# Ribonuclease P protein and a 92-residue minibinder: mutation notes

The target is the ribonuclease P protein component, the protein partner of the RNA that trims tRNA precursors. The site poses a mixed chemical problem. Arginines and lysines crowd it, so much of the surface is positively charged and well hydrated, yet nonpolar side chains and an exposed strand lie between them. A binder has to answer the charge and also cover the greasy ground. Which positions should do which job?

All structures and binding effects here are computed, not measured, and whether any of these designs really binds is unknown.

Target sequence: MLPAPHRLRDAGQYRAVLRNRRSGRAGGSLLVVQMIDADASGLAHPERVGPRVGFVVSKAVGNAVVRSRTKRVLRHLVRDELPRLDPSLDIVVRANPAIAGAGTDAVRAELQRMLTKAHKRIRTDDGVPRETASAGAER

Starting binder sequence: EKEYSEEEEELINTIVLMEVLMEEDFDEFKKWYEKNTGKPISYFDSFTPEGIKSYFDFRESQGKPDFIGSGKDYSEEELEKMSKLYEILLSQ

The two are predicted to dock like this:
Amino acid sequence: MLPAPHRLRDAGQYRAVLRNRRSGRAGGSLLVVQMIDADASGLAHPERVGPRVGFVVSKAVGNAVVRSRTKRVLRHLVRDELPRLDPSLDIVVRANPAIAGAGTDAVRAELQRMLTKAHKRIRTDDGVPRETASAGAER
Amino acid sequence: EKEYSEEEEELINTIVLMEVLMEEDFDEFKKWYEKNTGKPISYFDSFTPEGIKSYFDFRESQGKPDFIGSGKDYSEEELEKMSKLYEILLSQ
Repeated sequence: MLPAPHRLRDAGQYRAVLRNRRSGRAGGSLLVVQMIDADASGLAHPERVGPRVGFVVSKAVGNAVVRSRTKRVLRHLVRDELPRLDPSLDIVVRANPAIAGAGTDAVRAELQRMLTKAHKRIRTDDGVPRETASAGAER
Repeated sequence: EKEYSEEEEELINTIVLMEVLMEEDFDEFKKWYEKNTGKPISYFDSFTPEGIKSYFDFRESQGKPDFIGSGKDYSEEELEKMSKLYEILLSQ
């Protein structure tokens, strides 16, 4: 499954991803991915060992059995992607209700596509003046 | 394919964070809601405009970390929009 150092642990970590204006977001019929580069966002964690991923599987997806299976499938699929993800990423994956009827291969394909799209959409050069931020002119 | 405005995306992110928070404290909120209103509330009724406002007010009243703000930070129109956006998300 997904090892503990690669999990978002609490609501504050989820909020740091979901409320960040520079986050990259991409979604399809089965799931939505949203992510930040925690180093670029000034949210470095001294114990970080790689990318961290959190999951949102609401009760709209199904009963407790369906939700538990959905979380387990998503954790397995994300674990397979960890070697190709930048280690500084914090990621939230939200399951859409349609995921309950989807085969694992379809979920994998969409997850891979959404991870790529969301990563490209992270805004590190979004036009915010870097000269007013500590990092802009000094590099 | 559906594009959301910046305002709509912000409201969507807020309602998704509410889902995350409720995984931890919905039973506590349910008891608080019954005590304060005299009425029961279900998980899904929490995502009506009144339910959303009540959940935000609950968190503020209990001194919980301010991840989502207070019910007073949202107009009736914004609460209605959040509720409608949540219904759209459920139908996808």

The starting binder lays helix 1 along the site, with helix 2, helix 4 and a loop around Phe67 adding contacts. It is the first working design. Each mutant is compared with the working design of the moment.

## E6F, V16I and Y86V

All three positions are on helices. Glu6 only grazes target Arg21, Val16 packs against target Val56 and Arg94, and Tyr86 lightly touches target Ser58.

Here is the call for E6F, V16I and Y86V together: predicted binding is up, and all three are carried forward. Ile16 keeps its old contacts and adds target Leu18, while Phe6 and Val86 have no steady partner. The extra bulk of isoleucine may help cover this nonpolar patch, but the mutant doesn't separate the three mutations.

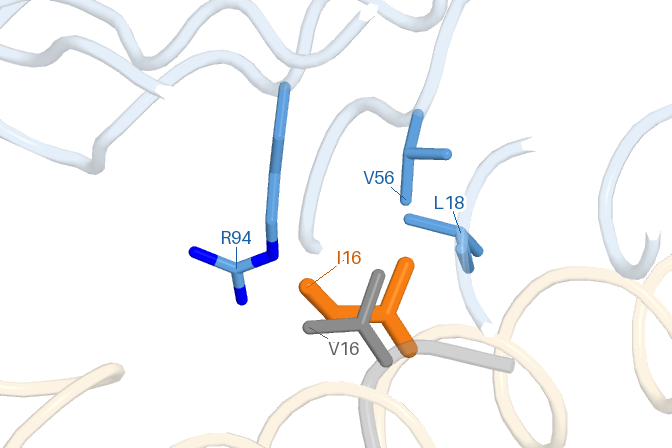
V16I in close-up, with the old side chain gray, the new one orange and target Leu18, Val56 and Arg94 blue. Each close-up shows one of several predicted models, with close polar atoms joined by dashes; only those that persist from model to model count as bonds in the text.

## E9N, Y43R, F44E and Y74R

On helix 1, Glu9 brushes target Arg25. On helix 2, Tyr43 and Phe44 both pack on target Lys59. Tyr74, in a loop, brushes target Arg19.

Consequence of E9N, Y43R, F44E and Y74R: much weaker predicted binding, so the working design stands. The model no longer places this mutant with confidence, which leaves no new contacts to read. One plausible factor is that Y43R sets a positive charge where an aromatic ring met a lysine, though any of the four could be responsible.

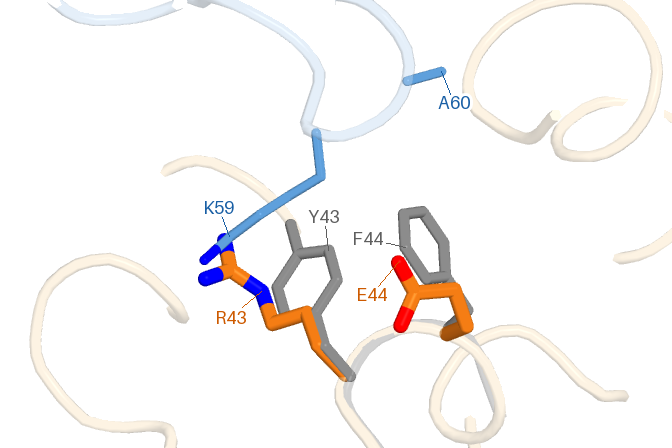
Y43R and F44E near target Lys59 and Ala60, with the mutant laid onto the earlier design's pose.

## N13L, L17E, F44W and L90M

The side chain of Asn13 hydrogen-bonds to the backbone of target Leu18 and to target Arg25, and also packs on Leu18. Leu17 packs on target Arg15 and Leu18, Phe44 on target Lys59, and Leu90, on helix 4, on target Ala60.

The N13L, L17E, F44W and L90M variant shows far poorer predicted binding and is not kept. Its placement is too uncertain to give contacts. N13L removes a polar group that had polar partners, and L17E puts a charge where leucine met leucine; either may contribute, but the mutations are not separated.

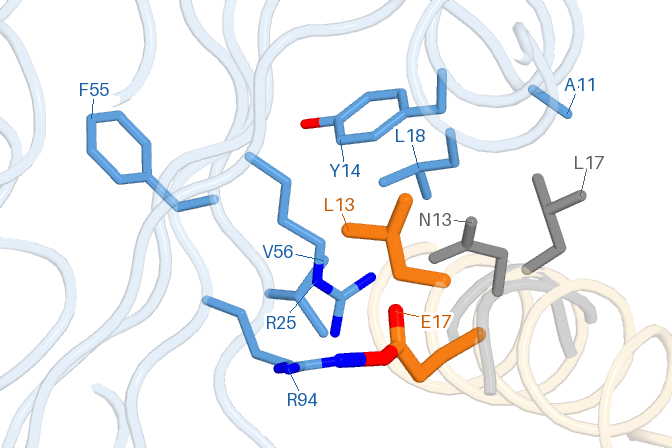
N13L and L17E, with target Ala11, Tyr14, Leu18, Arg25, Phe55, Val56 and Arg94.

## K2I

Lys2 sits in the loop before helix 1 and has no steady contact with the target. This mutation swaps its charge for a nonpolar side chain.

K2I weakens predicted binding to the target, and lysine stays. Ile2 finds no steady contact either, so the contacts don't explain the result.

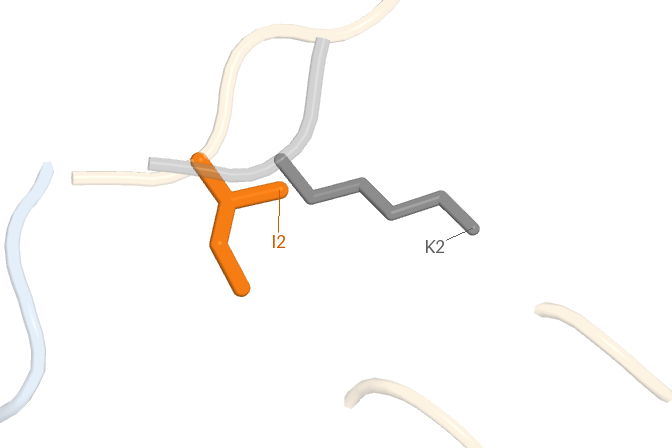
K2I in close-up, with no target residue near enough to be drawn.

## N13L, E23S and L89Y

N13L is tried here in different company. Asn13 still bonds to the Leu18 backbone and to Arg25 of the target, Glu23 forms a salt bridge with target Lys71, and Leu89, on helix 4, lightly touches target Arg94 and Pro97.

Note: N13L, E23S and L89Y are together expected to weaken the complex with the target severely. The working design is unchanged. No trustworthy pose comes back, so contacts can't be compared. E23S gives up a negative charge facing a lysine, a possible cost, but N13L and L89Y may matter as much.

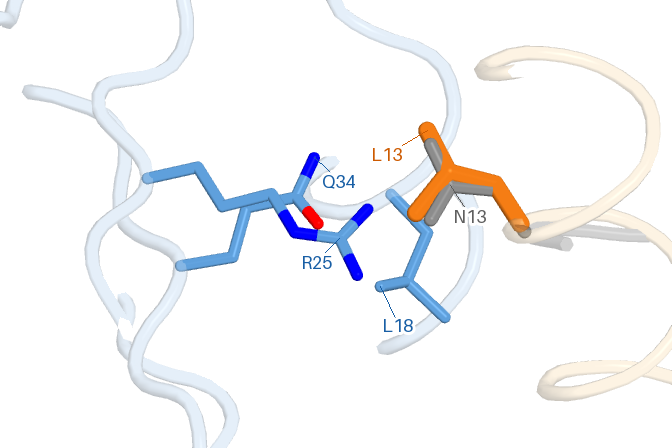
N13L near target Leu18, Arg25 and Gln34, with the mutant laid onto the earlier design's pose.

## F67W

Phe67 is a loop residue. Its ring packs on target Ala11, Gly12 and Arg15, and its backbone hydrogen-bonds to Arg15.

Here is the call for F67W: predicted binding is down, and phenylalanine stays. Trp67 keeps every one of those contacts, and the binder's Glu9 even gains a salt bridge with target Arg25. The contact list therefore doesn't account for the drop; the larger indole may simply fit less comfortably.

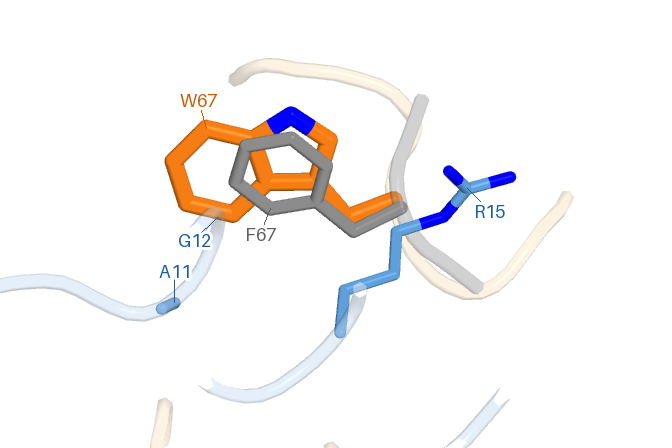
F67W beside target Ala11, Gly12 and Arg15.

## L21E

Leu21, on helix 1, lightly touches target Ala11. The mutation replaces a nonpolar side chain with an acid.

Consequence of L21E: weakened binding, by prediction, and leucine is retained. Glu21 now packs on Ala11, and the backbone of Glu10 gains a hydrogen bond to target Arg19, but the binder's Gln92 loses its contacts with target Asn96. A charged group against a small nonpolar alanine is probably a poor match.

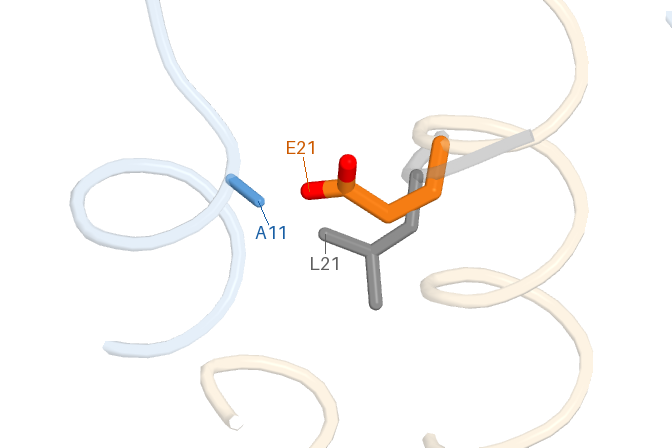
L21E beside target Ala11.

## E9W, I16W, L17I and L90A

Glu9 brushes target Arg25. Ile16 packs on target Leu18, Val56 and Arg94, Leu17 on target Arg15 and Leu18, and Leu90 on target Ala60.

The E9W, I16W, L17I and L90A variant shows far poorer binding in the prediction, and none of it is carried forward. The binder's position can't be assigned confidently. Tryptophan is much bulkier than isoleucine and may crowd position 16, while L90A removes nonpolar bulk; the test can't say which change matters.

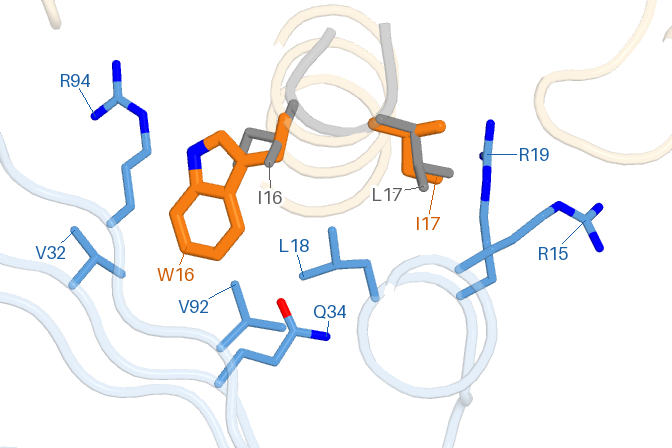
I16W and L17I, with target Arg15, Leu18, Arg19, Val32, Gln34, Val92 and Arg94.

## I68L

Ile68 follows Phe67 in the loop and lightly touches target Arg19. Leucine has the same size and polarity but a different branching.

I68L strengthens predicted binding to the target and joins the working design. Leu68 makes the same light contact with Arg19, so the contacts offer no explanation. A better fit of the side chain's shape is possible, but unproven.

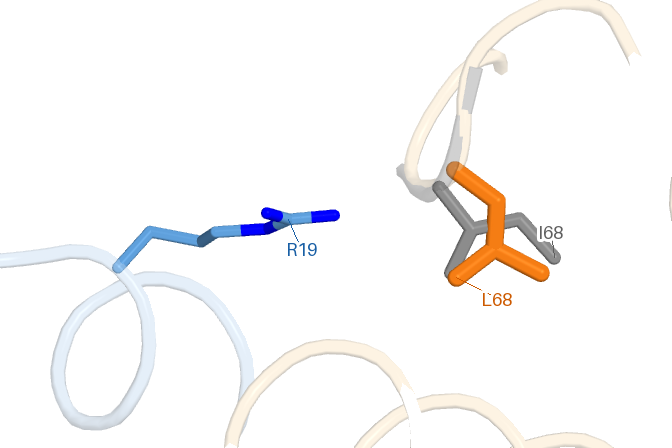
I68L beside target Arg19.

## N13D, L89R and Q92N

Asn13 bonds to the backbone of target Leu18 and packs on that residue. Leu89 lightly touches target Arg94 and Pro97. Gln92, at the end of the chain, packs on target Asn96 and shares a backbone-to-backbone hydrogen bond with target Ala98.

Note: N13D, L89R and Q92N are jointly expected to weaken the complex with the target by a wide margin, and the working design stays as it was. The pose is too doubtful to supply contacts. L89R brings a positive charge close to a target arginine, a likely source of repulsion, but its share of the loss is unknown.

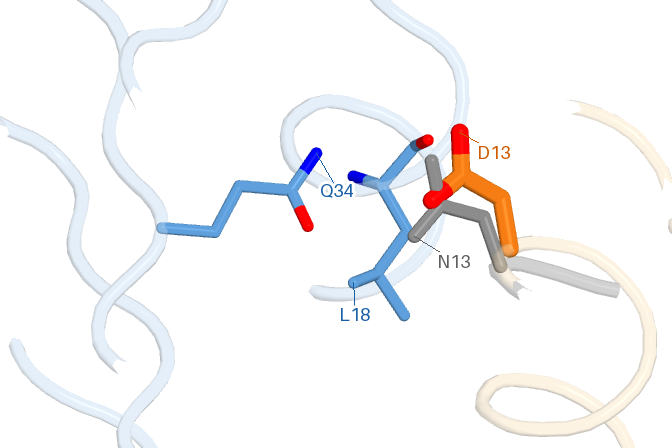
N13D near target Leu18 and Gln34, with the mutant laid onto the earlier design's pose.

## K2I on the I68L background

The same swap is made with Leu68 now in place. Lys2 still has no steady target contact.

Here is the call for K2I in this setting: predicted binding is down, and Lys2 stays. Ile2 touches nothing steadily. Elsewhere, Asn13 gains a hydrogen bond to target Arg25 and Leu17 packs on target Tyr14 and Leu18, while Gln92 loses its packing on Asn96. These shifts don't clearly explain the drop.

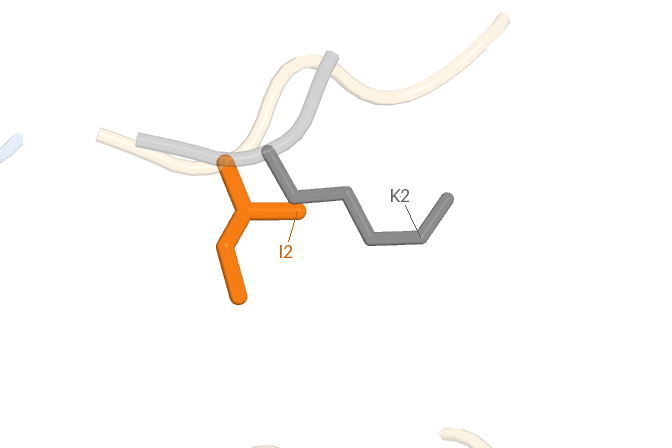
K2I on the newer background, with no target residue near enough to be drawn.

## E9W

Here E9W stands alone. Glu9, on helix 1, barely reaches target Arg25.

Consequence of E9W: greatly strengthened binding, as modelled, and Trp9 enters the working design. It packs on target Arg25, Ala26, Val32 and Gln34. Nearby, Lys2 gains a backbone-to-backbone hydrogen bond with target Gly27, and Glu3 a salt bridge with target Arg121; Gln92 loses its packing on Asn96. The likely reason is that a broad aromatic side chain covers both the nonpolar strand residues and the arginine, where glutamate covers little.

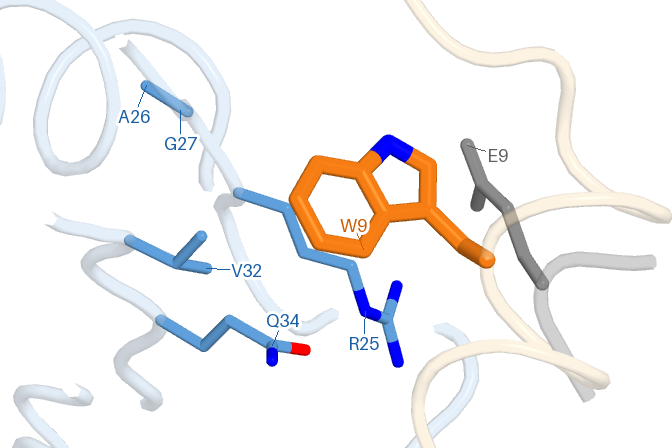
E9W over target Arg25, Ala26, Gly27, Val32 and Gln34.

## E1D, N13G, F67Y and V86W

Glu1 packs on target Met114 and Lys117 and pairs with Lys117's charge. Asn13 bonds to the Leu18 backbone and to Gln34 of the target. Phe67 has its usual place on Ala11, Gly12 and Arg15, and Val86 has no steady contact.

The E1D, N13G, F67Y and V86W variant shows better predicted binding, and all four are carried forward. Asp1 forms salt bridges with target Arg113 and Lys117, despite lying near the like charge of Glu110. Tyr67 keeps the packing and its backbone also bonds to Arg19. Trp86 grazes Ala60 and Arg94, while Gly13 retains only faint contact. The added charge pairing may outweigh the loss at position 13, but no single mutation can be credited.

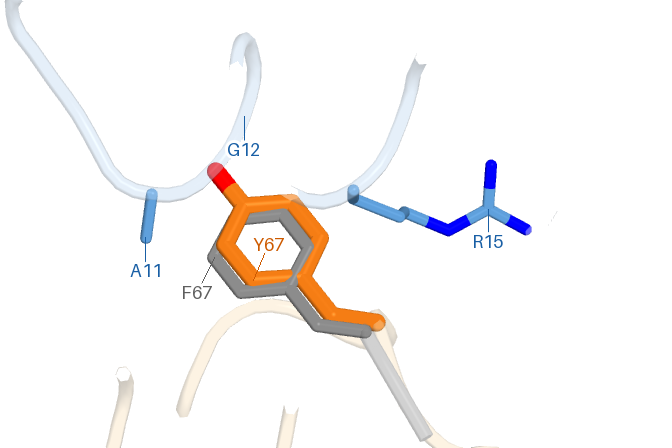
F67Y beside target Ala11, Gly12 and Arg15.

## K2P, F6E, W9E and L89M

Lys2 bonds through its backbone to target Gly27 and packs on Gly28. Phe6 packs on target Arg21, Trp9 on Arg25, Ala26 and Val32, and Leu89 on Arg94.

K2P, F6E, W9E and L89M together weaken predicted binding to the target drastically, and none is kept. The binder settles in a different pose. Glu6 pairs with target Lys71 and Arg75, Glu9 with Arg75 while hydrogen-bonding to Tyr14, and Met89 packs on Ala11; Pro2 only grazes Arg9. The new salt bridges probably don't repay the lost nonpolar cover, though the four changes are not separated.

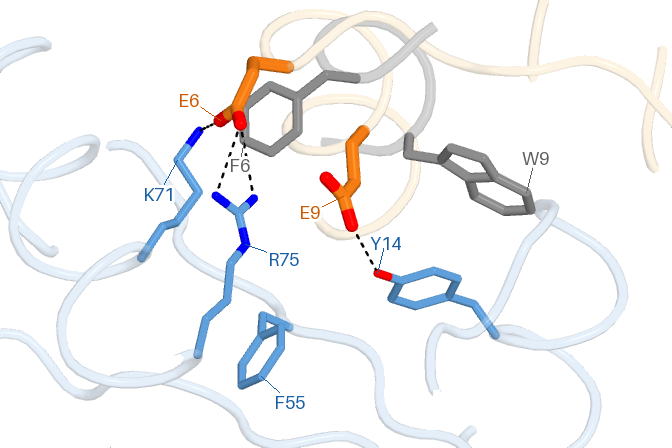
F6E and W9E near target Tyr14, Phe55, Lys71 and Arg75, with the old binder laid onto the new pose.

## D25E, Y67F, W86F and L89F

Asp25 has no steady target contact. Tyr67 packs on target Ala11, Gly12 and Arg15, with backbone hydrogen bonds to Arg15 and Arg19. Trp86 grazes Ala60 and Arg94, and Leu89 packs on Arg94.

Note: D25E, Y67F, W86F and L89F are expected to leave the complex with the target about unchanged, so the working design stays. Phe67 keeps its packing but only the Arg19 bond, and Phe89 moves onto target Gly27 and Val32. Glu23 loses a salt bridge with Arg67, while Glu19 gains a hydrogen bond to Ser58. Gains and losses may roughly cancel.

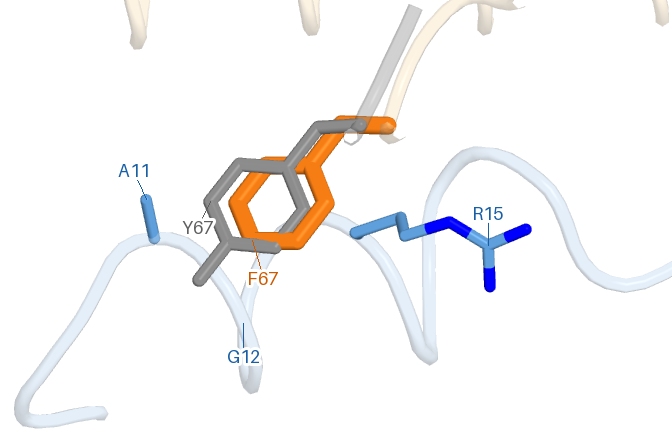
Y67F beside target Ala11, Gly12 and Arg15.

## Y67I

Position 67 is now tested alone, with a nonpolar side chain that has no ring. Tyr67 has the contacts just described.

Here is the call for Y67I: predicted binding is flat, and tyrosine stays. Ile67 packs on target Ala11 and Arg15 and keeps the backbone bond to Arg15, while the backbone of Leu68 picks up one to Arg19. Nonpolar bulk seems to be enough here without an aromatic ring.

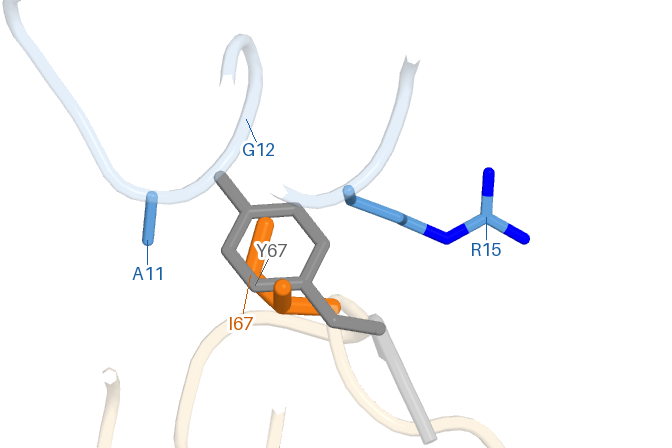
Y67I beside target Ala11, Gly12 and Arg15.

## The final design

The best design overall is the one carrying E1D, E6F, E9W, N13G, V16I, F67Y, I68L and Y86W. It is predicted to bind far better than the starting design, in a confidently modelled pose.

Final binder sequence: DKEYSFEEWELIGTIILMEVLMEEDFDEFKKWYEKNTGKPISYFDSFTPEGIKSYFDFRESQGKPDYLGSGKDYSEEELEKMSKLWEILLSQ

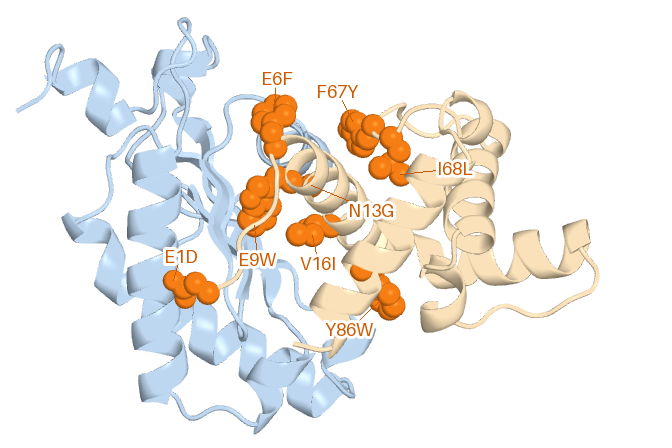
The whole final complex, with the target pale blue, the binder pale orange and the side chains that differ from the start as orange spheres.

## What this target wants from a binder

The predictions favor a helix 1 that is nonpolar where it meets the strand and acidic where it meets the arginines. Position 9 is the clearest case: tryptophan, tested alone, brings a large predicted gain by covering Arg25, Ala26 and Val32. Ile16, Leu17 and Val20 continue the nonpolar face over Tyr14, Leu18 and Val56. Around them, Asp1, Glu3, Glu10, Glu19 and Glu23 answer target arginines and lysines.

Position 67 wants moderate nonpolar bulk. Phenylalanine, tyrosine and isoleucine all serve, while tryptophan alone is predicted to cost binding. Leucine is favored at 68, and at 21 it is preferred to glutamate. Lys2 is best left as it is, since isoleucine loses on two backgrounds for reasons the contacts don't show.

Other lessons are less certain because mutations came together. Tyr43, Phe44 and Leu90 provide nonpolar cover near Lys59 and Ala60, and every mutant that alters them is predicted to be far worse. Leu89 tolerates phenylalanine in one mixed mutant, but tyrosine, arginine and methionine appear only in failures. Gly13 is acceptable in one improved combination, whereas leucine and aspartate there occur only in losing ones. The predictions advise against adding positive charge beside this basic surface, and against trading broad nonpolar contact for salt bridges alone.